# Fitting a nanobody to a PPOX class F420-dependent enzyme

A tryptophan on a loop marks the binding site of this target, a PPOX class F420-dependent enzyme from a Gammaproteobacteria bacterium. The site also takes in strands, other loop aromatics and a leucine-rich helical stretch.

Target sequence: MLLPNEKYLSLRTFRKSGAGVDTPVWFASDYNKKLYIFSAGNAGKIKRLRNSSKSEVTRCDFKGGSLGKWLNCQAFLVEDPAEAERAHSLLISKYGWSMLLTDILSKITGRFPRRIYIRVEL

Starting nanobody: QVQLVESGGGLVQAGGSLRLSCAASGFTSSSPAMGWYRQAPGKEREFVAAIILIGGSTYYADSVKGRFTISRDNAKNTVYLQMNSLKPEDTAVYYCAVIEWPKNGPGPEPIYWGQGTQVTVSS

Predicted complex (target, then binder):
């Protein structure tokens, strides 16, 4: 089930041990059964997704609480520059200047030194 | 707890100026920026300007660039919005916000808001 009206998702990705790690994320739906997420390139979820595309998602609040039912999904790193640009446009449309502030603050603070997009297939 | 109090709104003729103030208290160590947003009747709240609390860099929505200036008095923990060359389309409730970005949060967002101050620009 797509969650397009939610503001945040918790993305569960898995360590090699099988242990789940939950992170609250911004996401945008393409309204064609795909969701797009962005992340810092050095984030742990990126390493975990290179190992396994197995993932789960649910709605959450800004701090990662108020969880709904978990949905099984597959998540993939976006390699195609054209797809990354589409993902970026969808996220900007949903989050507006908060997305652009992320870019600015990432450069200033060293947080999110490289952006990577993730495609979630439900 | 974070508290924000805006002041300086009012009625002004087109071409005029206003200066908004936002007194902030209760900051957390994770607060990297403050900003101004506005909401016109029947529209969604939109970004106006932001100031980065370390370094003081400023950023503006295209619709206000060159006319509005955000600034901060670090000694008083107060943020200002100088609004010049006001237009009727600037009419809105203006909100001061503290932007938070927790360590594991999804990104920086305006989390704490003031009560808002009305700006009305007549033609």
């Amino acid at each position: 089930m797509l969650l397009p009206n939610e503001k945040y998702l918790s993305l569960r990705t898995f360590r090699k041990s099988g242990a789940g790690v939950d992170t609250p994320v911004w996401f945008a739906s393409d309204y064609n059964k795909k969701l797009y997420i962005f992340s810092a390139g050095n984030a742990g979820k990126i390493k975990r997704l290179r190992n396994s595309s197995k993932s789960e998602v649910t709605r959450c609040d800004f701090k990662g609480g108020s969880l709904g039912k978990w949905l099984n999904c597959q998540a993939f790193l976006v390699e195609d520059p054209a797809e990354a640009e589409r993902a970026h446009s969808l996220l900007i449309s949903k989050y507006g200047w908060s997305m652009l502030l992320t870019d600015i603050l990432s450069k200033i603070t060293g947080r999110f030194p490289r952006r990577i997009y993730i495609r979630v297939e439900l | 707890q974070v508290q924000l109090v805006e002041s300086g709104g009012g009625l002004v003729q087109a071409g005029g100026s206003l200066r908004l103030s936002c007194a902030a208290s209760g900051f957390t160590s994770s607060s990297p920026a403050m900003g101004w947003y506005r909401q016109a009747p029947g529209k969604e709240r939109e970004f106006v300007a932001a100031i980065i609390l370390i370094g003081g860099s400023t950023y503006y929505a295209d619709s206000v660039k060159g006319r509005f200036t955000i600034s901060r008095d670090n000694a008083k923990n107060t943020v200002y919005l100088q609004m010049n060359s006001l237009k009727p389309e600037d009419t809105a409730v203006y909100y001061c916000a503290v932007i938070e970005w927790p360590k594991n949060g999804p990104g920086p967002e305006p989390i704490y808001w003031g009560q808002g101050t009305q700006v009305t620009v007549s033609s």

All structures and outcomes here are predictions, untested by experiment. Residues are numbered sequentially along each chain, not by an antibody scheme. Every replacement is in the nanobody, and each mutant is compared with the parent, the best design so far.

## 1. Trp101Ala

Trp101 in CDR3 lies against target Thr102, Leu105, Arg111 and Phe112, and its backbone hydrogen-bonds to Arg111. What happens when it becomes alanine?

The mutant ranks lower. Ala101 makes no lasting contact, and binder Pro102 and Lys103 also lose their backbone bonds to target Arg111. In this parent, the indole probably helps position the neighboring loop.

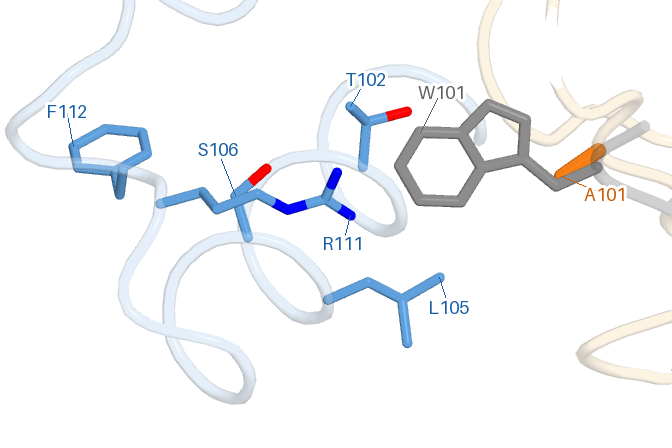
Trp101Ala near target Leu105, Arg111 and Phe112, with the old side chain gray, the new one orange and target residues blue. These views use one predicted model apiece and draw its polar contacts as dashes; the text follows the consensus of the predictions, so the two can differ.

## 2. Ile52Lys

Ile52 in CDR2 rests on target Leu105 and Ile108. How does lysine fare there?

Predicted affinity falls sharply, and no reliable binding mode emerges. The likely cost is pressing a charge against two nonpolar helix residues that cannot make up for its lost water.

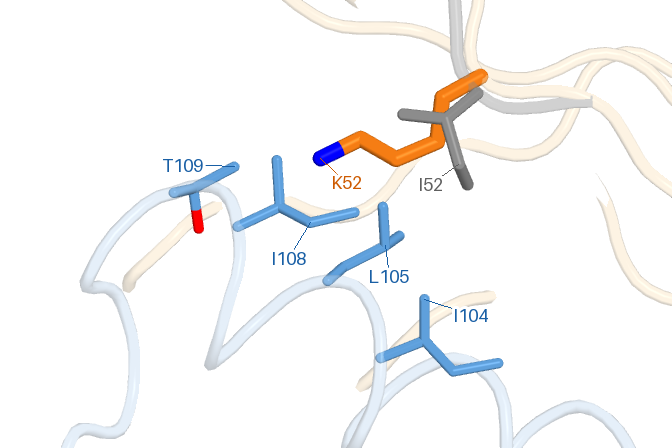
Ile52Lys overlaid on the parent's pose, beside target Leu105 and Ile108.

## 3. Gly107Tyr

Gly107 in CDR3 only grazes target Trp26 and Thr102. What does adding a tyrosine ring do?

Computed binding hardly moves, so the parent stays. Tyr107 meets target Val25, Trp26 and Phe38 and hydrogen-bonds to the Phe38 backbone. Binder Trp101, however, loses its bond to target Arg111 and its contacts with Thr102 and Phe112, so gains and losses may cancel.

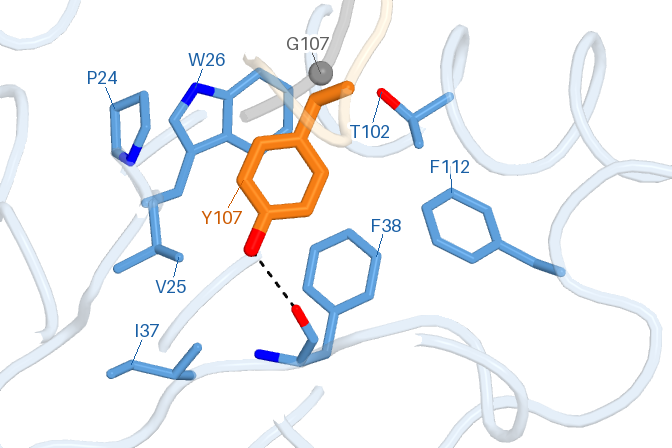
Gly107Tyr among target Val25, Trp26 and Phe38.

## 4. Pro102Arg/Pro108Arg

In CDR3, Pro102 touches target Phe62 and bonds through its backbone to Arg111, while Pro108 sits on target Leu101, Thr102 and Leu105. What if both become arginine?

This mutant ranks far worse and cannot be placed with confidence. Long, charged side chains probably suit these largely nonpolar spots poorly, though the pair does not show how the blame divides.

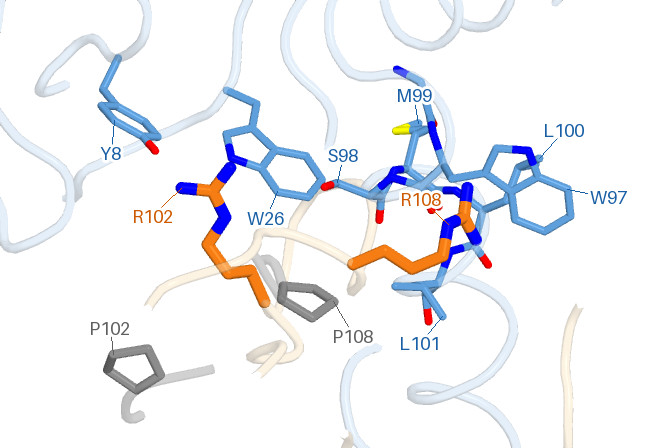
Pro102Arg/Pro108Arg overlaid on the parent's pose, with target Tyr8, Trp26 and Leu101.

## 5. Gly107Ile

Gly107 again, in faint contact with target Trp26 and Thr102: how does isoleucine compare?

Computed binding goes down steeply, leaving the pose uncertain. Size alone is an unlikely cause, since tyrosine is tolerated. Isoleucine branches next to the backbone, which may hinder the conformation this loop needs.

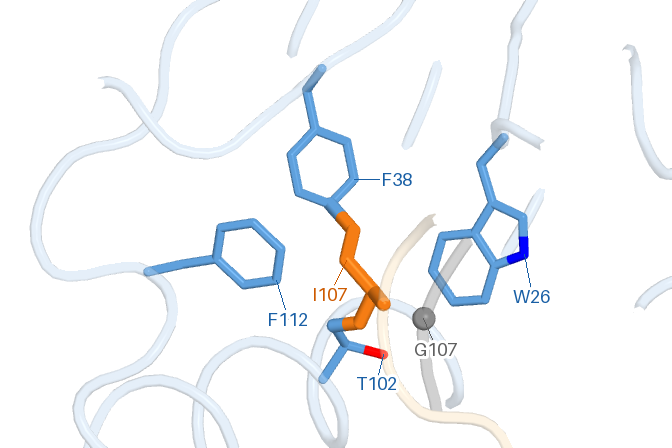
Gly107Ile near target Trp26, Phe38 and Thr102.

## 6. Tyr59Asp/Gly107Ser

Tyr59 in CDR2 leans on target Ile104, and binder Gly107 skims target Trp26 and Thr102. What follows from aspartate and serine in their places?

The pair underperforms badly in silico, with no dependable pose. A charge beside the nonpolar helix could be responsible, as could the loss of glycine's flexibility.

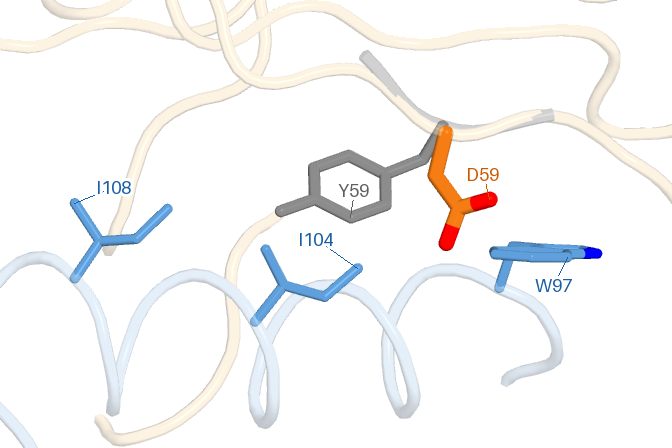
Tyr59Asp overlaid on the parent's pose, near target Trp97, Ile104 and Ile108.

## 7. Lys103Arg/Pro108Val

The backbone of CDR3 Lys103 bonds to target Arg111, and binder Pro108 covers target Leu101, Thr102 and Leu105. Where do arginine and valine leave the design?

Predicted affinity rises, and this mutant becomes the parent. Arg103 has no stable contact, while Val108 keeps proline's partners and adds a backbone hydrogen bond to target Thr102. Binder Ala50 also reaches target Leu101. Valine has the backbone NH that proline lacks, a plausible advantage, but neither replacement is tested alone.

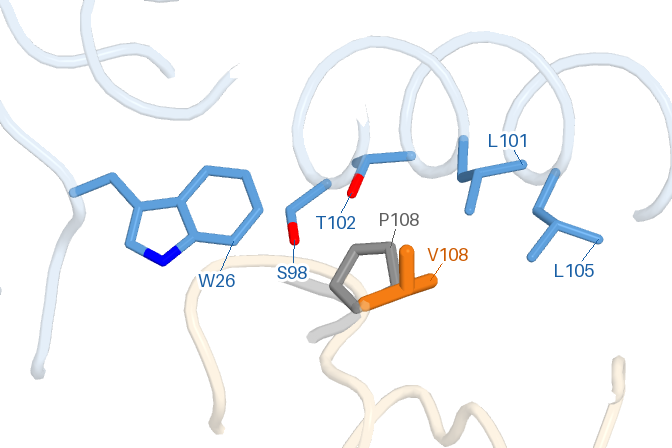
Pro108Val with target Leu101, Thr102 and Leu105.

## 8. Asn104Phe

Asn104 in CDR3 just brushes target Pro24. Does phenylalanine change the ranking?

The ranking holds about level, and the parent is kept. Phe104 settles against target Pro24, but binder Trp101 loses contact with target Ser106, perhaps offsetting the gain.

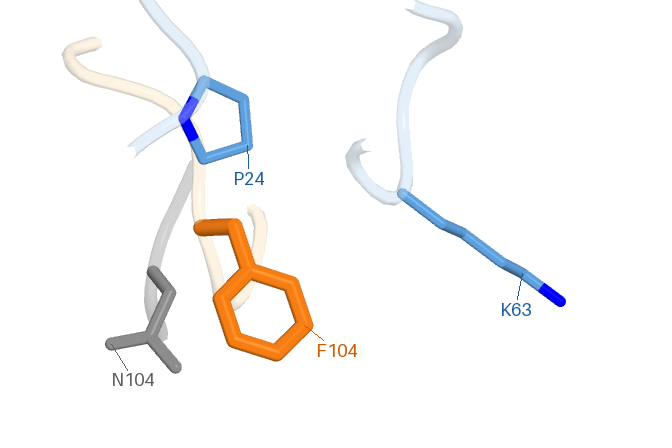
Asn104Phe near target Pro24 and Lys63.

## 9. Pro106Lys

Pro106 in CDR3 nestles against target Tyr8, Val25 and Trp26. What is the effect of lysine?

The mutant ranks far lower and has no trustworthy pose. This aromatic and aliphatic patch probably accommodates a buried charge poorly.

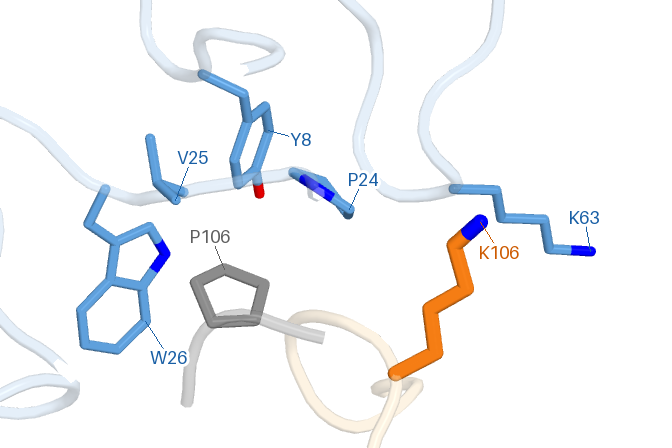
Pro106Lys overlaid on the parent's pose, beside target Tyr8, Val25 and Trp26.

## 10. Tyr59Thr/Pro106Ile

Binder Tyr59 now contacts target Trp97 and Ile104, while Pro106 still faces target Tyr8, Val25 and Trp26. How do threonine and isoleucine perform?

Together they outperform the parent in silico and are carried forward. Thr59 only skims target Trp97 and Leu101, while Ile106 retains proline's contacts and adds target Pro24. Binder Asn104 and Gly105 gain hydrogen bonds to the backbones of target Ala40 and Trp26, respectively. Isoleucine may let the loop seat better while keeping it nonpolar, although its share cannot be separated from threonine's.

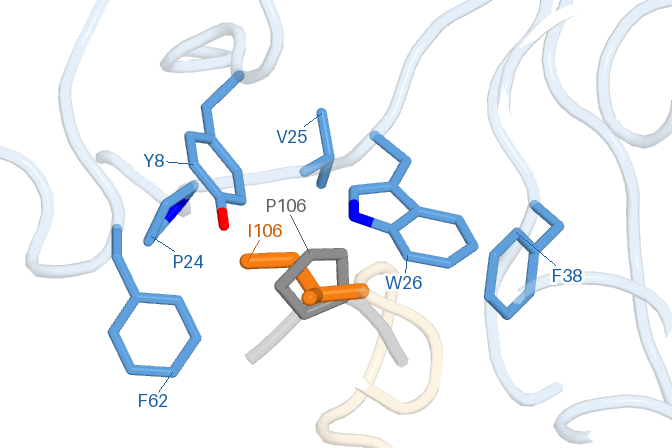
Pro106Ile among target Tyr8, Pro24, Val25 and Trp26.

## 11. Ile52Tyr/Glu109Leu

Ile52 touches target Ile104 and Leu105. Glu109 in CDR3 hydrogen-bonds to target Tyr8 and Trp26 and lies against both and Phe62. What do tyrosine and leucine bring?

Computed binding goes far down, and the complex has no convincing arrangement. Tyrosine may crowd the helix, and leucine cannot form glutamate's hydrogen bonds. Either or both could matter.

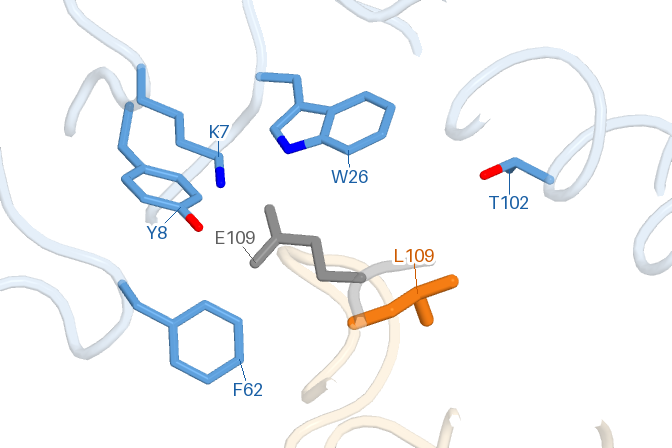
Glu109Leu overlaid on the parent's pose, near target Lys7, Tyr8 and Trp26.

## 12. Ala50Ser/Trp101Ser

Ala50 in CDR2 meets target Leu101, and binder Trp101 now rests on target Leu105 and Thr109. What if both become serine?

Predicted affinity is essentially unchanged, and neither replacement is kept. Ser50 preserves the Leu101 contact, while Ser101 has no steady partner. New contacts from binder Thr59 to target Trp97 and binder Arg103 to target Pro24 may compensate, or the remodelled loop may need the indole less than the starting loop does.

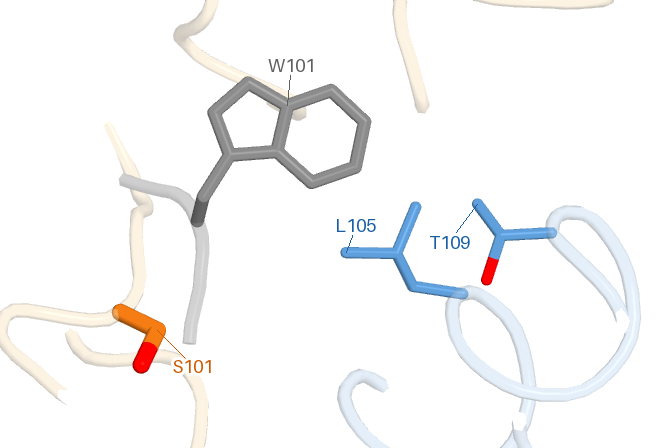
Trp101Ser beside target Leu105 and Thr109.

## 13. Ile99Leu

Ile99 in CDR3 scarcely reaches target Leu101. How does its isomer leucine compare?

The mutant ranks higher and takes over as parent. Leu99 is just as marginal a contact, but binder Arg103, Asn104 and Ile111 gain packing against target Pro24, Ala40 and Phe62, respectively. The benefit therefore seems indirect, perhaps through the shape of CDR3.

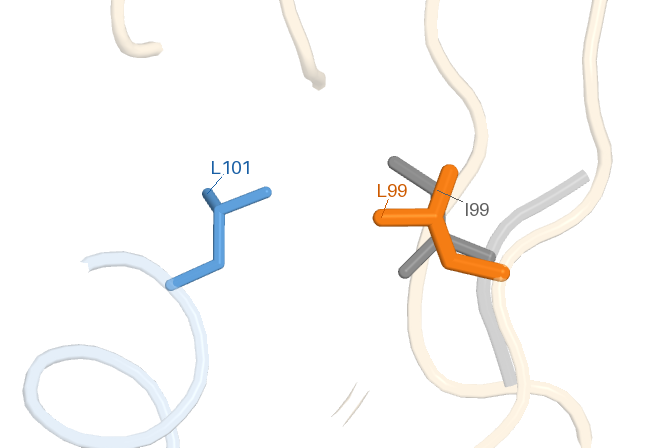
Ile99Leu near target Leu101.

## 14. Glu109Val

Glu109 forms a salt bridge with target Lys7, plus hydrogen bonds and packing with Tyr8 and Trp26. What does valine do here?

Predicted affinity falls. Val109 touches target Trp26 and Phe62, but the salt bridge and hydrogen bonds are gone. Although the patch is aromatic, its hydroxyl, indole NH and nearby positive charge appear to favor a carboxylate.

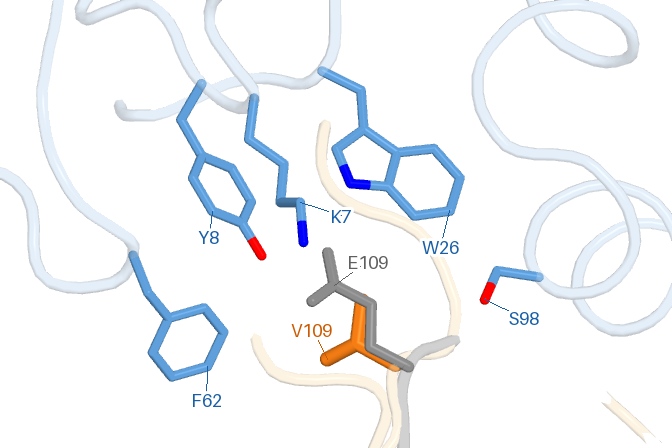
Glu109Val with target Lys7, Tyr8, Trp26 and Phe62.

## 15. Arg103Ile/Val108Leu

Arg103 lies on target Pro24. Binder Val108 contacts target Thr102 and Leu105, with backbone bonds to Ser98 and Thr102. How do isoleucine and leucine fare?

The mutant underperforms in silico. Ile103 nearly loses Pro24, and Leu108 gains target Leu101 but drops the Ser98 bond. Binder Ile52 also comes off target Leu105. The longer leucine may push the nanobody away from the helix, though either replacement could carry the cost.

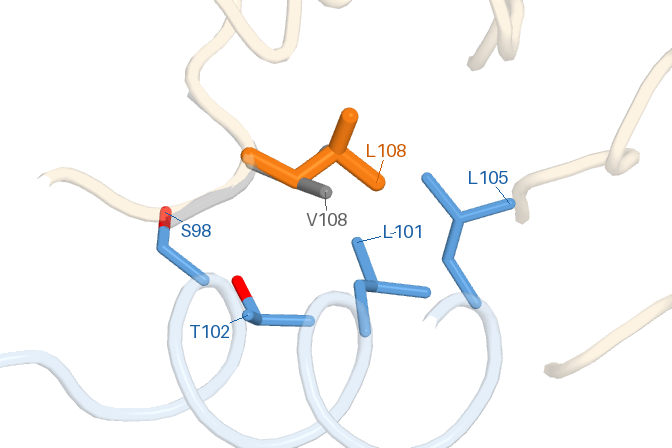
Val108Leu beside target Ser98, Leu101, Thr102 and Leu105.

## 16. Gly105Ser/Gly107Ala

In CDR3, Gly105 shares a backbone-to-backbone hydrogen bond with target Trp26, and Gly107 lightly touches target Trp26, Phe38 and Thr102. What happens when each gains a small side chain?

The design ranks much worse. Ala107 lies against Trp26 and some contacts appear elsewhere, but Ser105 lacks the backbone bond and binder Asn104 loses its bond to target Ser39. The loop may rely on backbone angles that come easily to glycine, at one position or both.

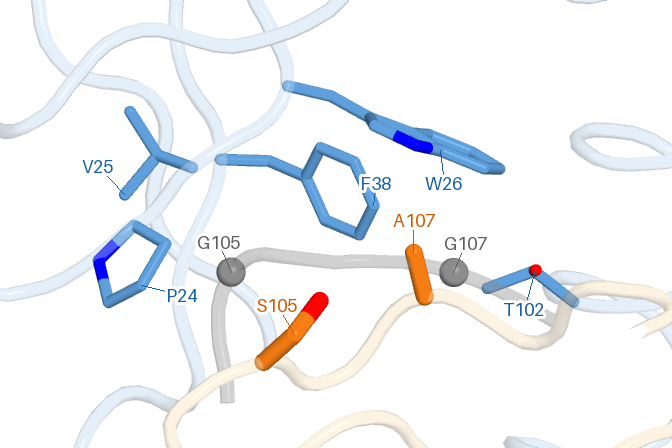
Gly105Ser/Gly107Ala near target Val25, Trp26 and Phe38.

## 17. Val108Phe

Val108 sits against target Thr102 and Leu105, its backbone bonded to Ser98 and Thr102. What is the result with phenylalanine?

Computed binding goes down by a wide margin. Like leucine, Phe108 adds target Leu101 and forfeits the Ser98 bond. Binder Pro32 loses target Leu105, and binder Trp101 loses target Thr102 and Ser106. The ring probably acts as a wedge, disturbing other contacts along the helix.

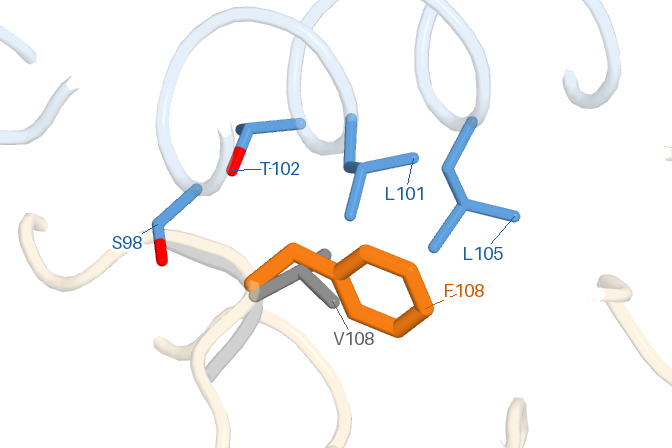
Val108Phe with target Ser98, Leu101, Thr102 and Leu105.

## 18. Pro102Arg

Binder Pro102 rests against target Phe62. What does arginine do on its own?

Predicted affinity falls steeply, with no well-defined pose. Proline's compact, rigid ring probably both fits Phe62 and shapes the loop. This replacement might by itself explain mutant 4, so the effect of arginine at binder position 108 remains unknown.

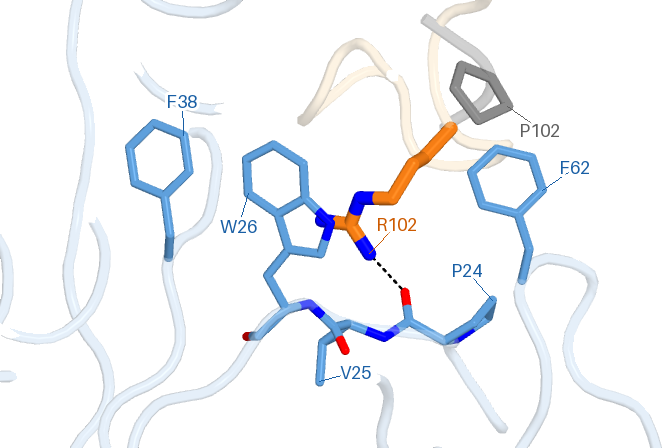
Pro102Arg near target Trp26, Phe38 and Phe62.

## What the predictions favor

The best design is mutant 13, which carries Tyr59Thr/Ile99Leu/Lys103Arg/Pro106Ile/Pro108Val. It ranks far better than the start, and its interface is predicted with confidence.

Final nanobody: QVQLVESGGGLVQAGGSLRLSCAASGFTSSSPAMGWYRQAPGKEREFVAAIILIGGSTTYADSVKGRFTISRDNAKNTVYLQMNSLKPEDTAVYYCAVLEWPRNGIGVEPIYWGQGTQVTVSS

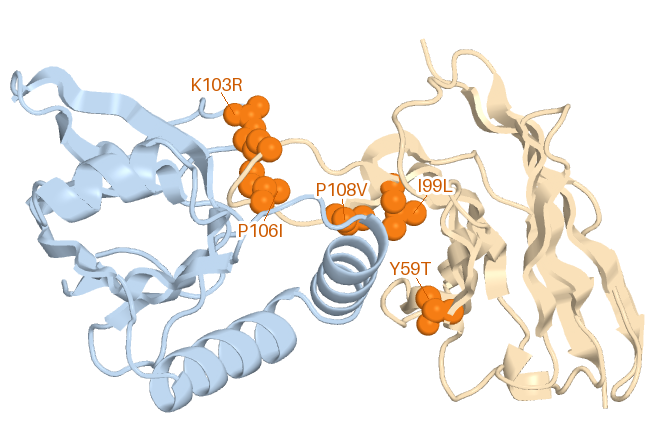
The final complex, with the target pale blue, the nanobody pale orange and side chains that differ from the start as orange spheres.

CDR3 carries most of the modelled interface. Around target Trp26, the predictions favor a nonpolar residue such as isoleucine at binder position 106, and glutamate at 109 to engage target Lys7, Tyr8 and Trp26. Binder Asn104 and Gly105 add hydrogen bonds, and glycines at 105 and 107 are the safest choice. Aromatic rings at 104 or 107 add contacts without raising predicted affinity.

Along the target helix, the predictions favor modest nonpolar side chains: binder Ile52 against target Leu105, and binder Val108 with its backbone bonded to target Ser98 and Thr102. Binder Trp101 also covers this helix, though its importance seems to depend on context. Elsewhere in CDR3, proline is preferred at 102, facing target Phe62, and leucine at 99.

The predictions argue against positive charges at binder positions 52, 102 and 106, isoleucine at 107, a bulky ring at 108, and trading the carboxylate at 109 for a nonpolar group.